Mutating a nanobody against a DUF3343 domain-containing protein

The target is a DUF3343 domain-containing protein from an Oscillospiraceae bacterium: MQRYCFTFRSITSAMQAQTLLKQAGIPAALMRTPSELRTHGCGYCLSVGEKSYFASESILMQGEKRYQKSYQRTEHGSWQEVEA

The starting nanobody, numbered sequentially along its chain, is: DVQLVESGGGLVQPGGSLRLSCAASESSFINGFMAWYRQGPGEQRELVAVISDNGNTYYADSVKGRFTISRDNAKNMVYLLMSNLRPEDTAVYYCNRNRSGPWGQGTQVTVSS

Predicted complex (target, then binder):
Amino acid sequence: MQRYCFTFRSITSAMQAQTLLKQAGIPAALMRTPSELRTHGCGYCLSVGEKSYFASESILMQGEKRYQKSYQRTEHGSWQEVEA
Amino acid sequence: DVQLVESGGGLVQPGGSLRLSCAASESSFINGFMAWYRQGPGEQRELVAVISDNGNTYYADSVKGRFTISRDNAKNMVYLLMSNLRPEDTAVYYCNRNRSGPWGQGTQVTVSS
């Protein structure tokens, strides 16, 4: 199963984003950013499923972008940044 | 290739209503989240509303309480009912499931007295 995540610098911003996604019917799991992605204080991420990714991206980019970066998990278990 | 056809736009006075429609050529295209976007003159395309496959909705703050997104899965259609229209709602409206495309031609909504 492919997975996506959005990274955040603070738990507060991640939780606010999770609430927005929940209001839209998008389940998102709050977790610690995988160690291979952790740079410069982005210690939290929200994980969403493949079918939810683009709706989540649109919601979280509305107005001011609410996340730092987004990533897709590859077939080999590594993470690749999602290009705009 | 998926084709998206937006319709229902037009010229309307402030306070008026319009109902936009979105048809997709592939039924599998609308069996997930669908959204309406709009792009005003000289502006970037912005999210207006989202609907999930089980009917949950999300609205941009600027349209909340005035617009209603809905879907008819049997007809492979998504709709946007716009009420209490304002001049700032003037834009080309697009439907899509993702930001990267494909995009249809859109439907023009002009709110002017």
């Amino acid at each position: 199963m492919q997975r996506y995540c959005f990274t955040f610098r603070s738990i507060t911003s991640a939780m606010q984003a999770q609430t927005l996604l929940k209001q839209a019917g998008i389940p998102a799991a709050l977790m610690r950013t995988p160690s291979e992605l952790r740079t410069h204080g982005c210690g939290y991420c929200l994980s969403v499923g493949e079918k939810s990714y683009f709706a989540s991206e649109s919601i979280l980019m509305q107005g001011e972008k609410r996340y730092q970066k987004s990533y897709q998990r590859t077939e080999h278990g590594s993470w690749q940044e999602v290009e705009a | 290739d998926v084709q998206l056809v937006e319709s229902g736009g037009g010229l309307v006075q402030p306070g008026g209503s319009l109902r936009l429609s979105c048809a997709a050529s592939e039924s599998s295209f609308i069996n997930g989240f669908m959204a309406w976007y709009r792009q005003g003159p000289g502006e970037q395309r912005e999210l207006v509303a989202v609907i999930s496959d089980n009917g949950n909705t999300y609205y941009a703050d600027s349209v909340k309480g005035r617009f209603t997104i809905s879907r008819d899965n049997a007809k492979n259609m998504v709709y946007l009912l716009m009420s209490n229209l304002r001049p700032e709602d003037t834009a080309v409206y697009y439907c899509n499931r993702n930001r990267s495309g494909p995009w249809g031609q859109g439907t023009q909504v002009t709110v002017s007295s």

All structures and outcomes here reflect a model's prediction of the interface, and none is a laboratory measurement.

Binder S52 and T57, in CDR2, both graze target A24, and T57 also Q23. What does S52->L/T57->S do?

Result: The candidate is far inferior by the score, and the model cannot place it reliably. Leucine may crowd a site suited to serine, though neither mutation is tested alone.

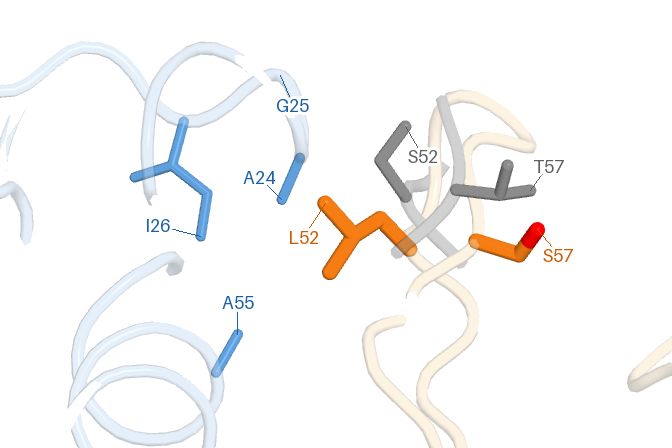
Binder S52->L/T57->S near target A24 and G25, with old side chains gray, new ones orange and target residues blue. In every panel, a dashed line is a polar contact in that particular model; a bond that most other predictions lack is treated as absent in the text.

Binder I30 in CDR1 and S100 in CDR3 make no consistent target contact. How does I30->S/S100->R fare?

Result: Far superior by the score, it becomes the incumbent. S30 stays unengaged, while R100 rests on target F54, forms a salt bridge with E57 and hydrogen-bonds to the E83 backbone. Arginine's reach and charge probably explain the gain, though the mutations arrive together.

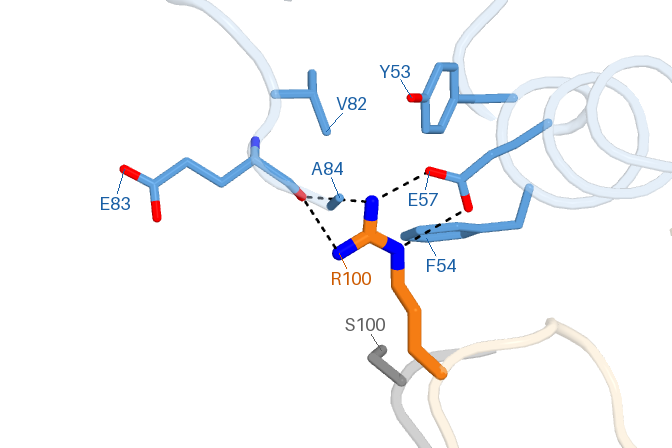
Binder S100->R beside target F54, E57 and E83.

Binder N31 and G32 brush target K51, and Y58, in CDR2, touches A24 and I59 and hydrogen-bonds to Q62. R100 holds F54, E57 and E83. What follows from N31->K/G32->A/Y58->L/R100->G?

Result: By the score it is far inferior, with no dependable pose. Removing two polar anchors at once is a plausible cause.

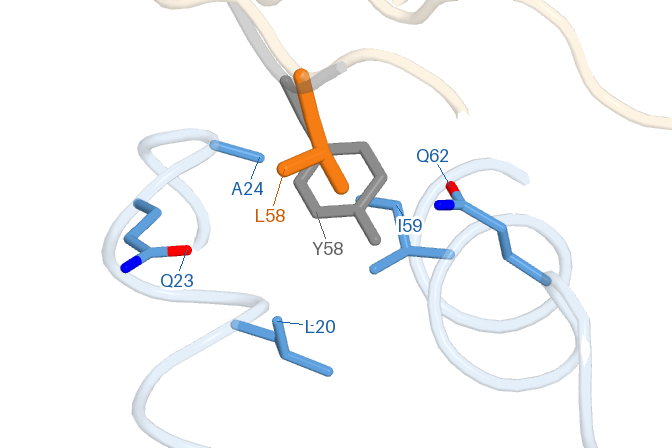
Binder Y58->L near target A24, I59 and Q62.

In CDR2, V50 touches target I59, D53 has no regular partner, N56 meets A24 and G25, and Y58 meets A24, I59 and Q62. How does V50->I/D53->W/N56->W/Y58->W compare?

Result: This candidate is far inferior by the score. The pose shifts: W56 lies against target Q23, A24 and I59, W58 touches Q62 without a hydrogen bond, and framework Y37 and L47 lose packing against target S58 and I59. The added bulk may displace the binder.

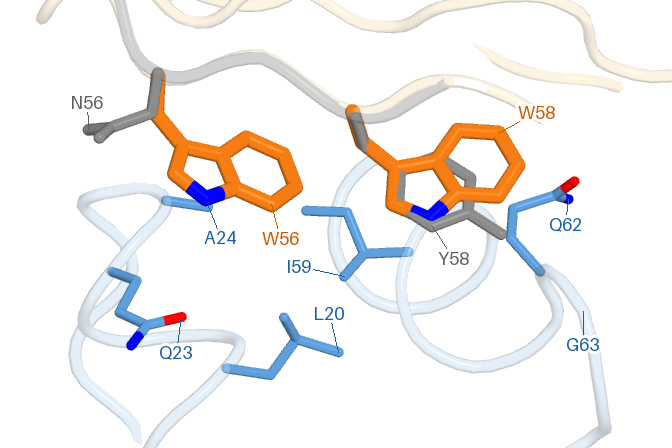
Binder N56->W/Y58->W near target Q23, A24, I59 and Q62, with the old binder overlaid on the new pose.

Binder Y58 hydrogen-bonds to target Q62, and R100 to the E83 backbone while pairing with E57. What about Y58->F/R100->I?

Result: The pair is inferior by the score. F58 touches target A24, I59 and Q62, and I100 retains F54, but the polar bonds vanish. Nonpolar contact apparently cannot replace them all.

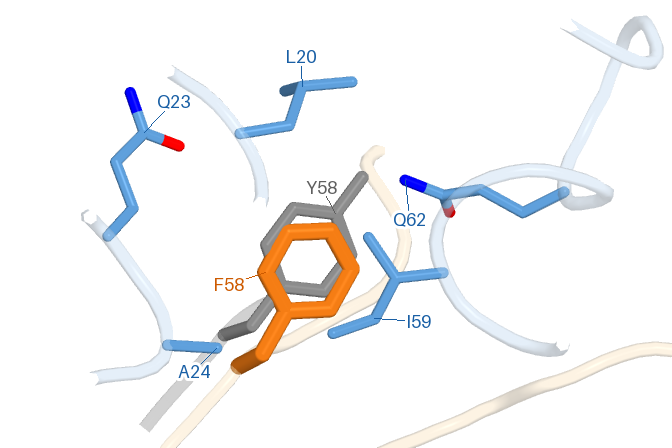
Binder Y58->F near target A24, I59 and Q62.

With Y58 still bonded to target Q62 and R100 to E57 and E83, how does Y58->S/R100->Y do?

Result: It proves far inferior by the score. Y100 touches target F54 and A84 and hydrogen-bonds to E57, but has no charge to pair with it. Binder S58 contacts only A24, presumably being too short for I59 and Q62.

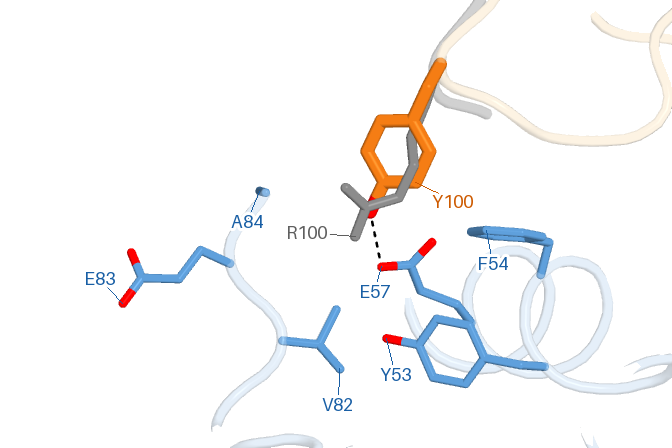
Binder R100->Y beside target F54, E57 and A84.

Binder N31, in CDR1, only skims target K51. What is the effect of N31->V?

Result: Superior by the score, this candidate is carried forward. V31 has no consistent target contact, and binder Y58 loses its contact with A24, so the contacts do not explain the gain.

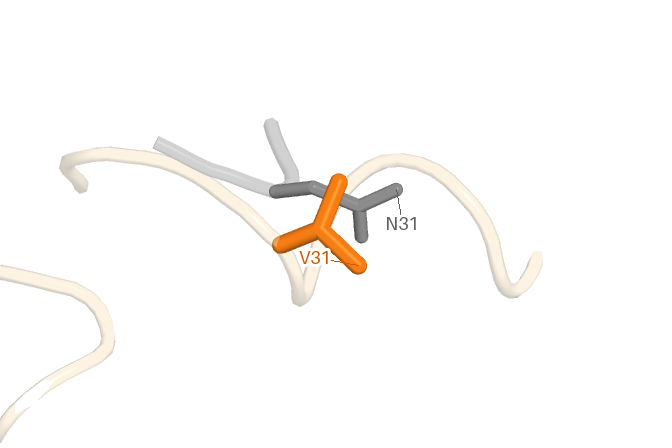
Binder N31->V, with no target residue close enough to draw.

Binder F33, in CDR1, lies against target I26, S52 and A55, while Y58 touches I59 and bonds to Q62. Where does F33->I/Y58->V land?

Result: The candidate is far inferior by the score. I33 keeps only target A55, and V58 meets only A24. Either loss could contribute.

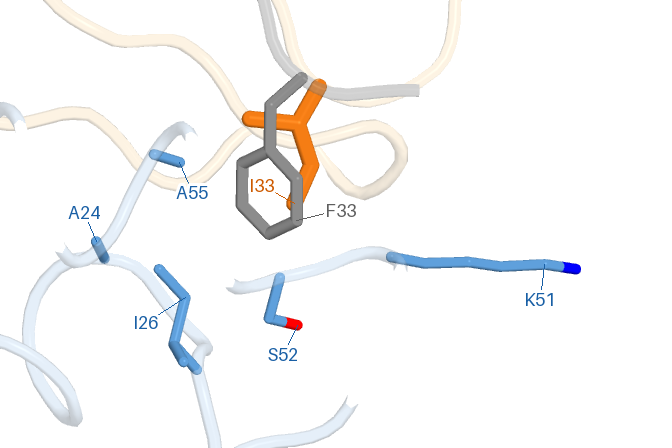
Binder F33->I near target I26, S52 and A55.

Binder Y58 offers its ring to target I59 and a hydrogen bond to Q62. What does Y58->T do alone?

Result: By the score, threonine is far inferior. It contacts only target A24, and binder V50 and A60 lose I59 and Q62 respectively. This isolated mutation suggests that a hydroxyl is insufficient without the ring that positions it and supports nearby contacts.

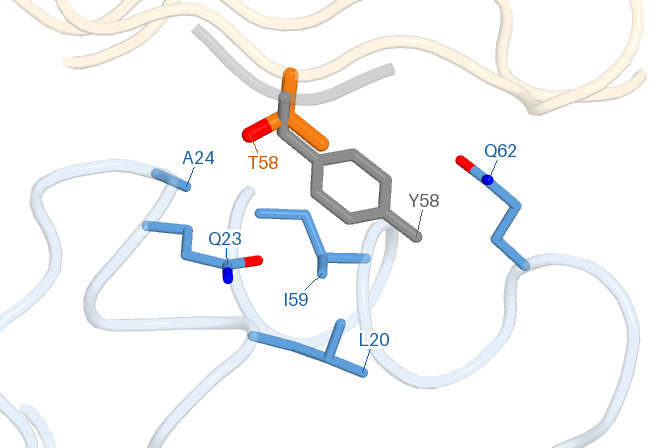
Binder Y58->T near target A24, I59 and Q62.

Binder G32 has no regular partner, F33 touches target I26, S52 and A55, N56 touches A24 and G25, and R99, in CDR3, touches E57 and M61. How does G32->Y/F33->P/N56->G/R99->P fare?

Result: It is superior by the score and takes over as incumbent. Y32 and V31 now meet target K51, P33 keeps target S52 and A55, and P99 rests on F54. G56 makes only light contact, while binder S52 gains a hydrogen bond to the A24 backbone and touches G25. The prolines may stiffen their loops and glycine may let CDR2 settle closer, but no mutation can be credited individually.

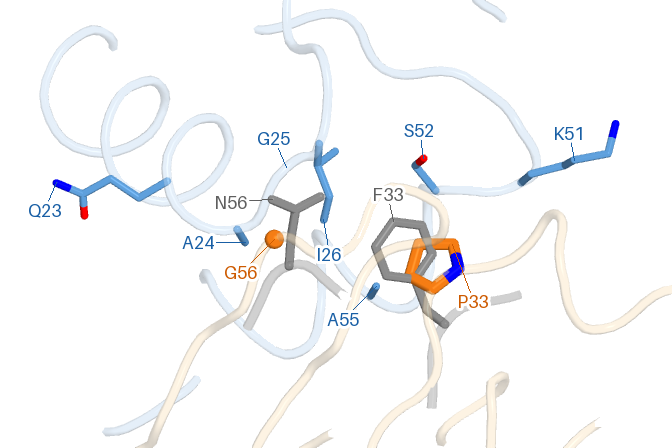
Binder F33->P/N56->G near target A24, G25, S52 and A55.

Binder Y32 leans on target K51, and Y58 touches I59 and bonds to Q62. What comes of Y32->W/Y58->M?

Result: This pair is inferior by the score. W32 keeps target K51 and M58 touches A24, I59 and Q62, but the hydrogen bond goes, as does binder A60's contact with Q62. The weakened hold on Q62 is a likely cause.

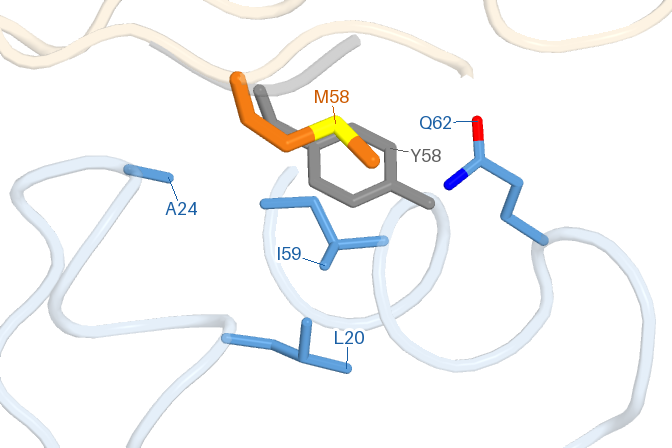
Binder Y58->M near target A24, I59 and Q62.

Binder T57 grazes target Q23 and A24. How does T57->I compare?

Result: The two are about level by the score, so the incumbent stays. I57 is equally peripheral, which probably explains the tolerance, and binder P33 loses target S52 at no evident cost.

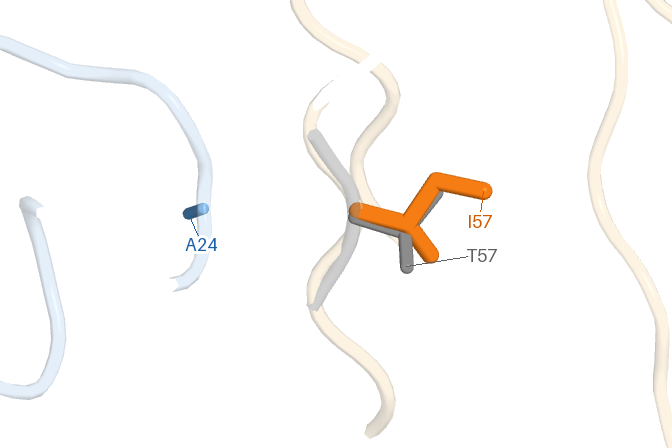
Binder T57->I near target A24.

Binder G56 skims target Q23, A24 and G25, Y58 holds I59 and Q62, N98 touches F54, and R100 holds F54, E57 and E83. What does G56->F/Y58->M/N98->L/R100->Y give?

Result: The outcome is far inferior by the score. In a different pose, F56 meets target L20 and Q23, L98 leaves F54, Y100 moves to K51, and M58 forms no hydrogen bond. Losing both polar anchors may let the binder reorient.

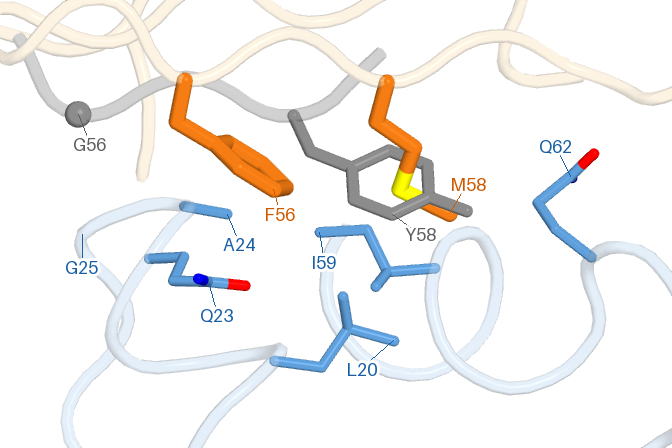
Binder G56->F/Y58->M near target L20, Q23, I59 and Q62.

Binder N54, in CDR2, hydrogen-bonds to the backbone of target G25. What happens with N54->E?

Result: The score is essentially unchanged, and N54 is retained. E54 finds no consistent partner, so that bond appears dispensable.

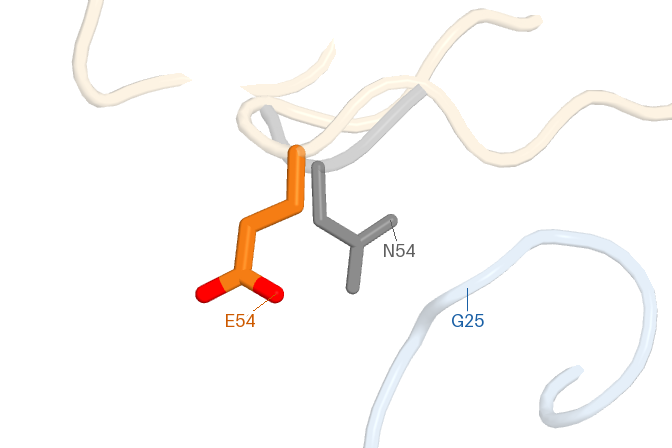
Binder N54->E near target G25.

Binder V31 touches target K51, and N98, P99 and R100 gather on F54, with R100 also bonding to E57 and E83. How does V31->Y/N98->W/P99->N/R100->H do?

Result: It is inferior by the score. All three CDR3 residues keep target F54, N99 hydrogen-bonds to E57 and S58, and binder D53 pairs with K51, which Y31 only brushes. These gains seemingly fail to offset the lost bonds of R100 and of Y58 to Q62.

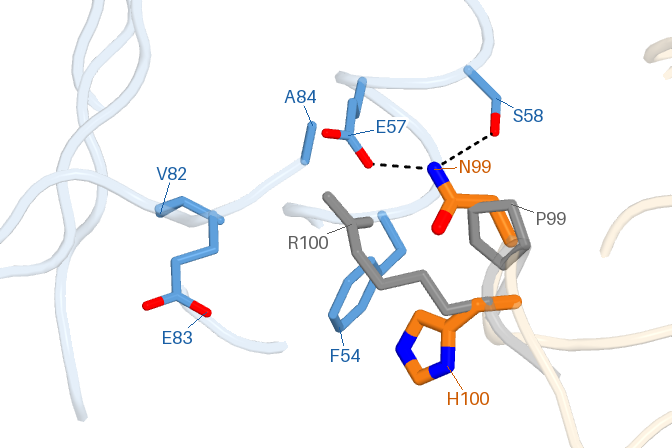
Binder P99->N/R100->H beside target F54, E57 and S58.

Binder Y32 touches target K51, G56 and T57 skim Q23 and A24, and P99 touches F54. What about Y32->I/G56->T/T57->D/P99->Q?

Result: By the score, this set is far inferior. I32 keeps target K51 and T56 presses on A24 and G25, but Q99 leaves F54 and binder S52 and N54 lose their bonds to the target backbone. A side chain at 56 may hold CDR2 away, though the other mutations could share the blame.

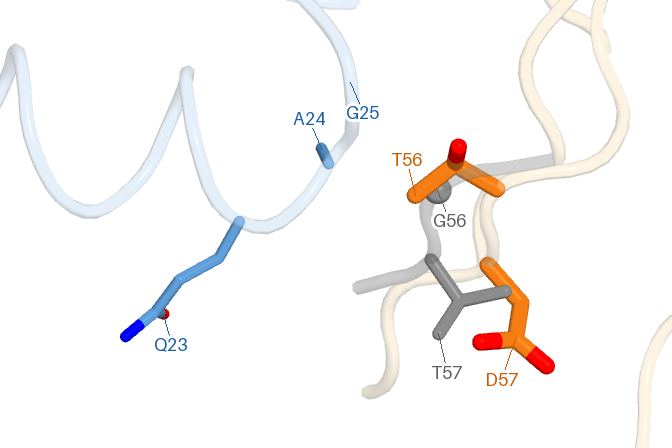
Binder G56->T/T57->D near target Q23, A24 and G25.

Binder Y32 touches target K51, and P33 touches target S52 and A55. Binder S52 bonds to the A24 backbone, and R97 grazes F54. How does Y32->L/P33->L/S52->P/R97->S fare?

Result: It is far inferior by the score and cannot be placed with confidence. Proline at 52 lacks serine's hydroxyl and may distort CDR2, one of several possible causes.

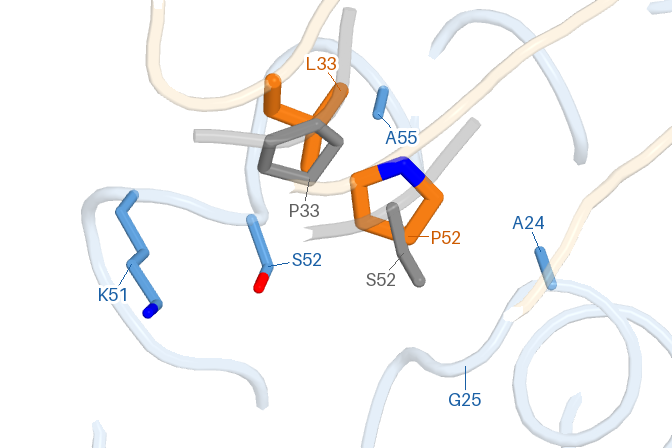
Binder P33->L/S52->P near target A24, G25, S52 and A55.

Binder T57 still only brushes target Q23 and A24. What does T57->F do?

Result: The candidate roughly ties by the score and is not adopted. F57 makes a backbone-to-backbone hydrogen bond with target Q23, which does not involve its ring, so this side chain seems to matter little.

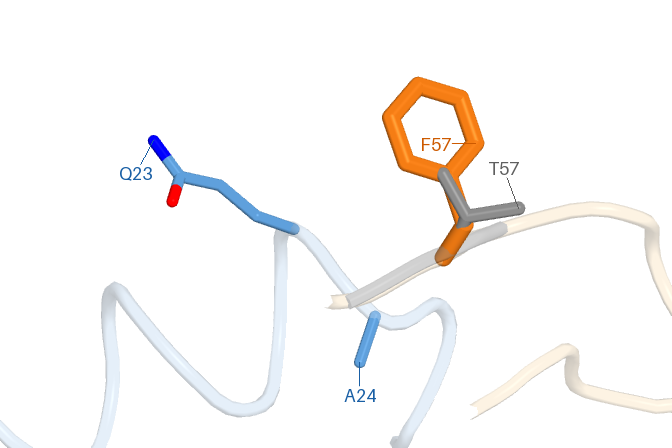
Binder T57->F near target Q23 and A24.

Binder G56 skims target Q23, A24 and G25, R97 grazes F54, and N98 and P99 rest on it. What follows from G56->I/R97->I/N98->M/P99->Y?

Result: Far inferior by the score, it yields no trustworthy pose. Crowding at 56 or a reshaped CDR3 could be responsible.

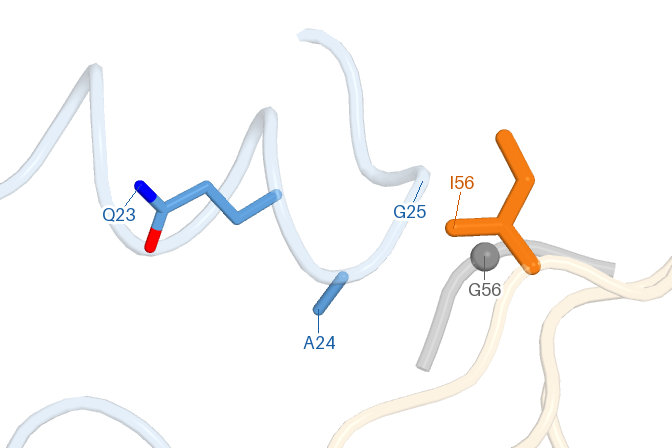
Binder G56->I near target Q23, A24 and G25.

The best design carries I30->S/N31->V/G32->Y/F33->P/N56->G/R99->P/S100->R. It is far superior to the start by the score, with a confidently predicted interface: DVQLVESGGGLVQPGGSLRLSCAASESSFSVYPMAWYRQGPGEQRELVAVISDNGGTYYADSVKGRFTISRDNAKNMVYLLMSNLRPEDTAVYYCNRNPRGPWGQGTQVTVSS

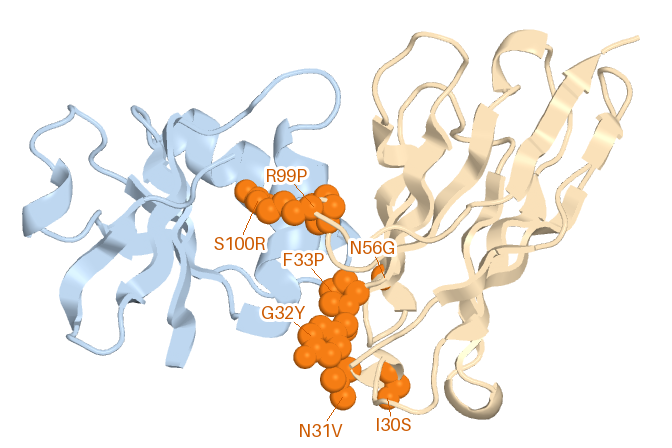
The final complex, with the target pale blue, the binder pale orange and mutated side chains as orange spheres.

The predictions favor two anchors on the binder: tyrosine at 58, covering target I59 and hydrogen-bonding to Q62, and arginine at 100, spanning F54, E57 and the E83 backbone. Every candidate replacing either is inferior, although only position 58 is tested alone. Between them, framework Y37 hydrogen-bonds to target S58, and nonpolar L47 and V50 cover I59.

Around this core, the predictions favor V31 and Y32 against target K51, compact P33 against target S52 and A55, and N98 and P99 against F54. Near target A24 and G25 they favor small residues, serine at 52 and glycine at 56, though that evidence comes from combined mutations. Binder positions 54 and 57 tolerate the single substitutions tried without improving. The changes to avoid are those that add bulk at 52 or 56, shorten 58 or strip its hydroxyl, or remove the positive charge at 100.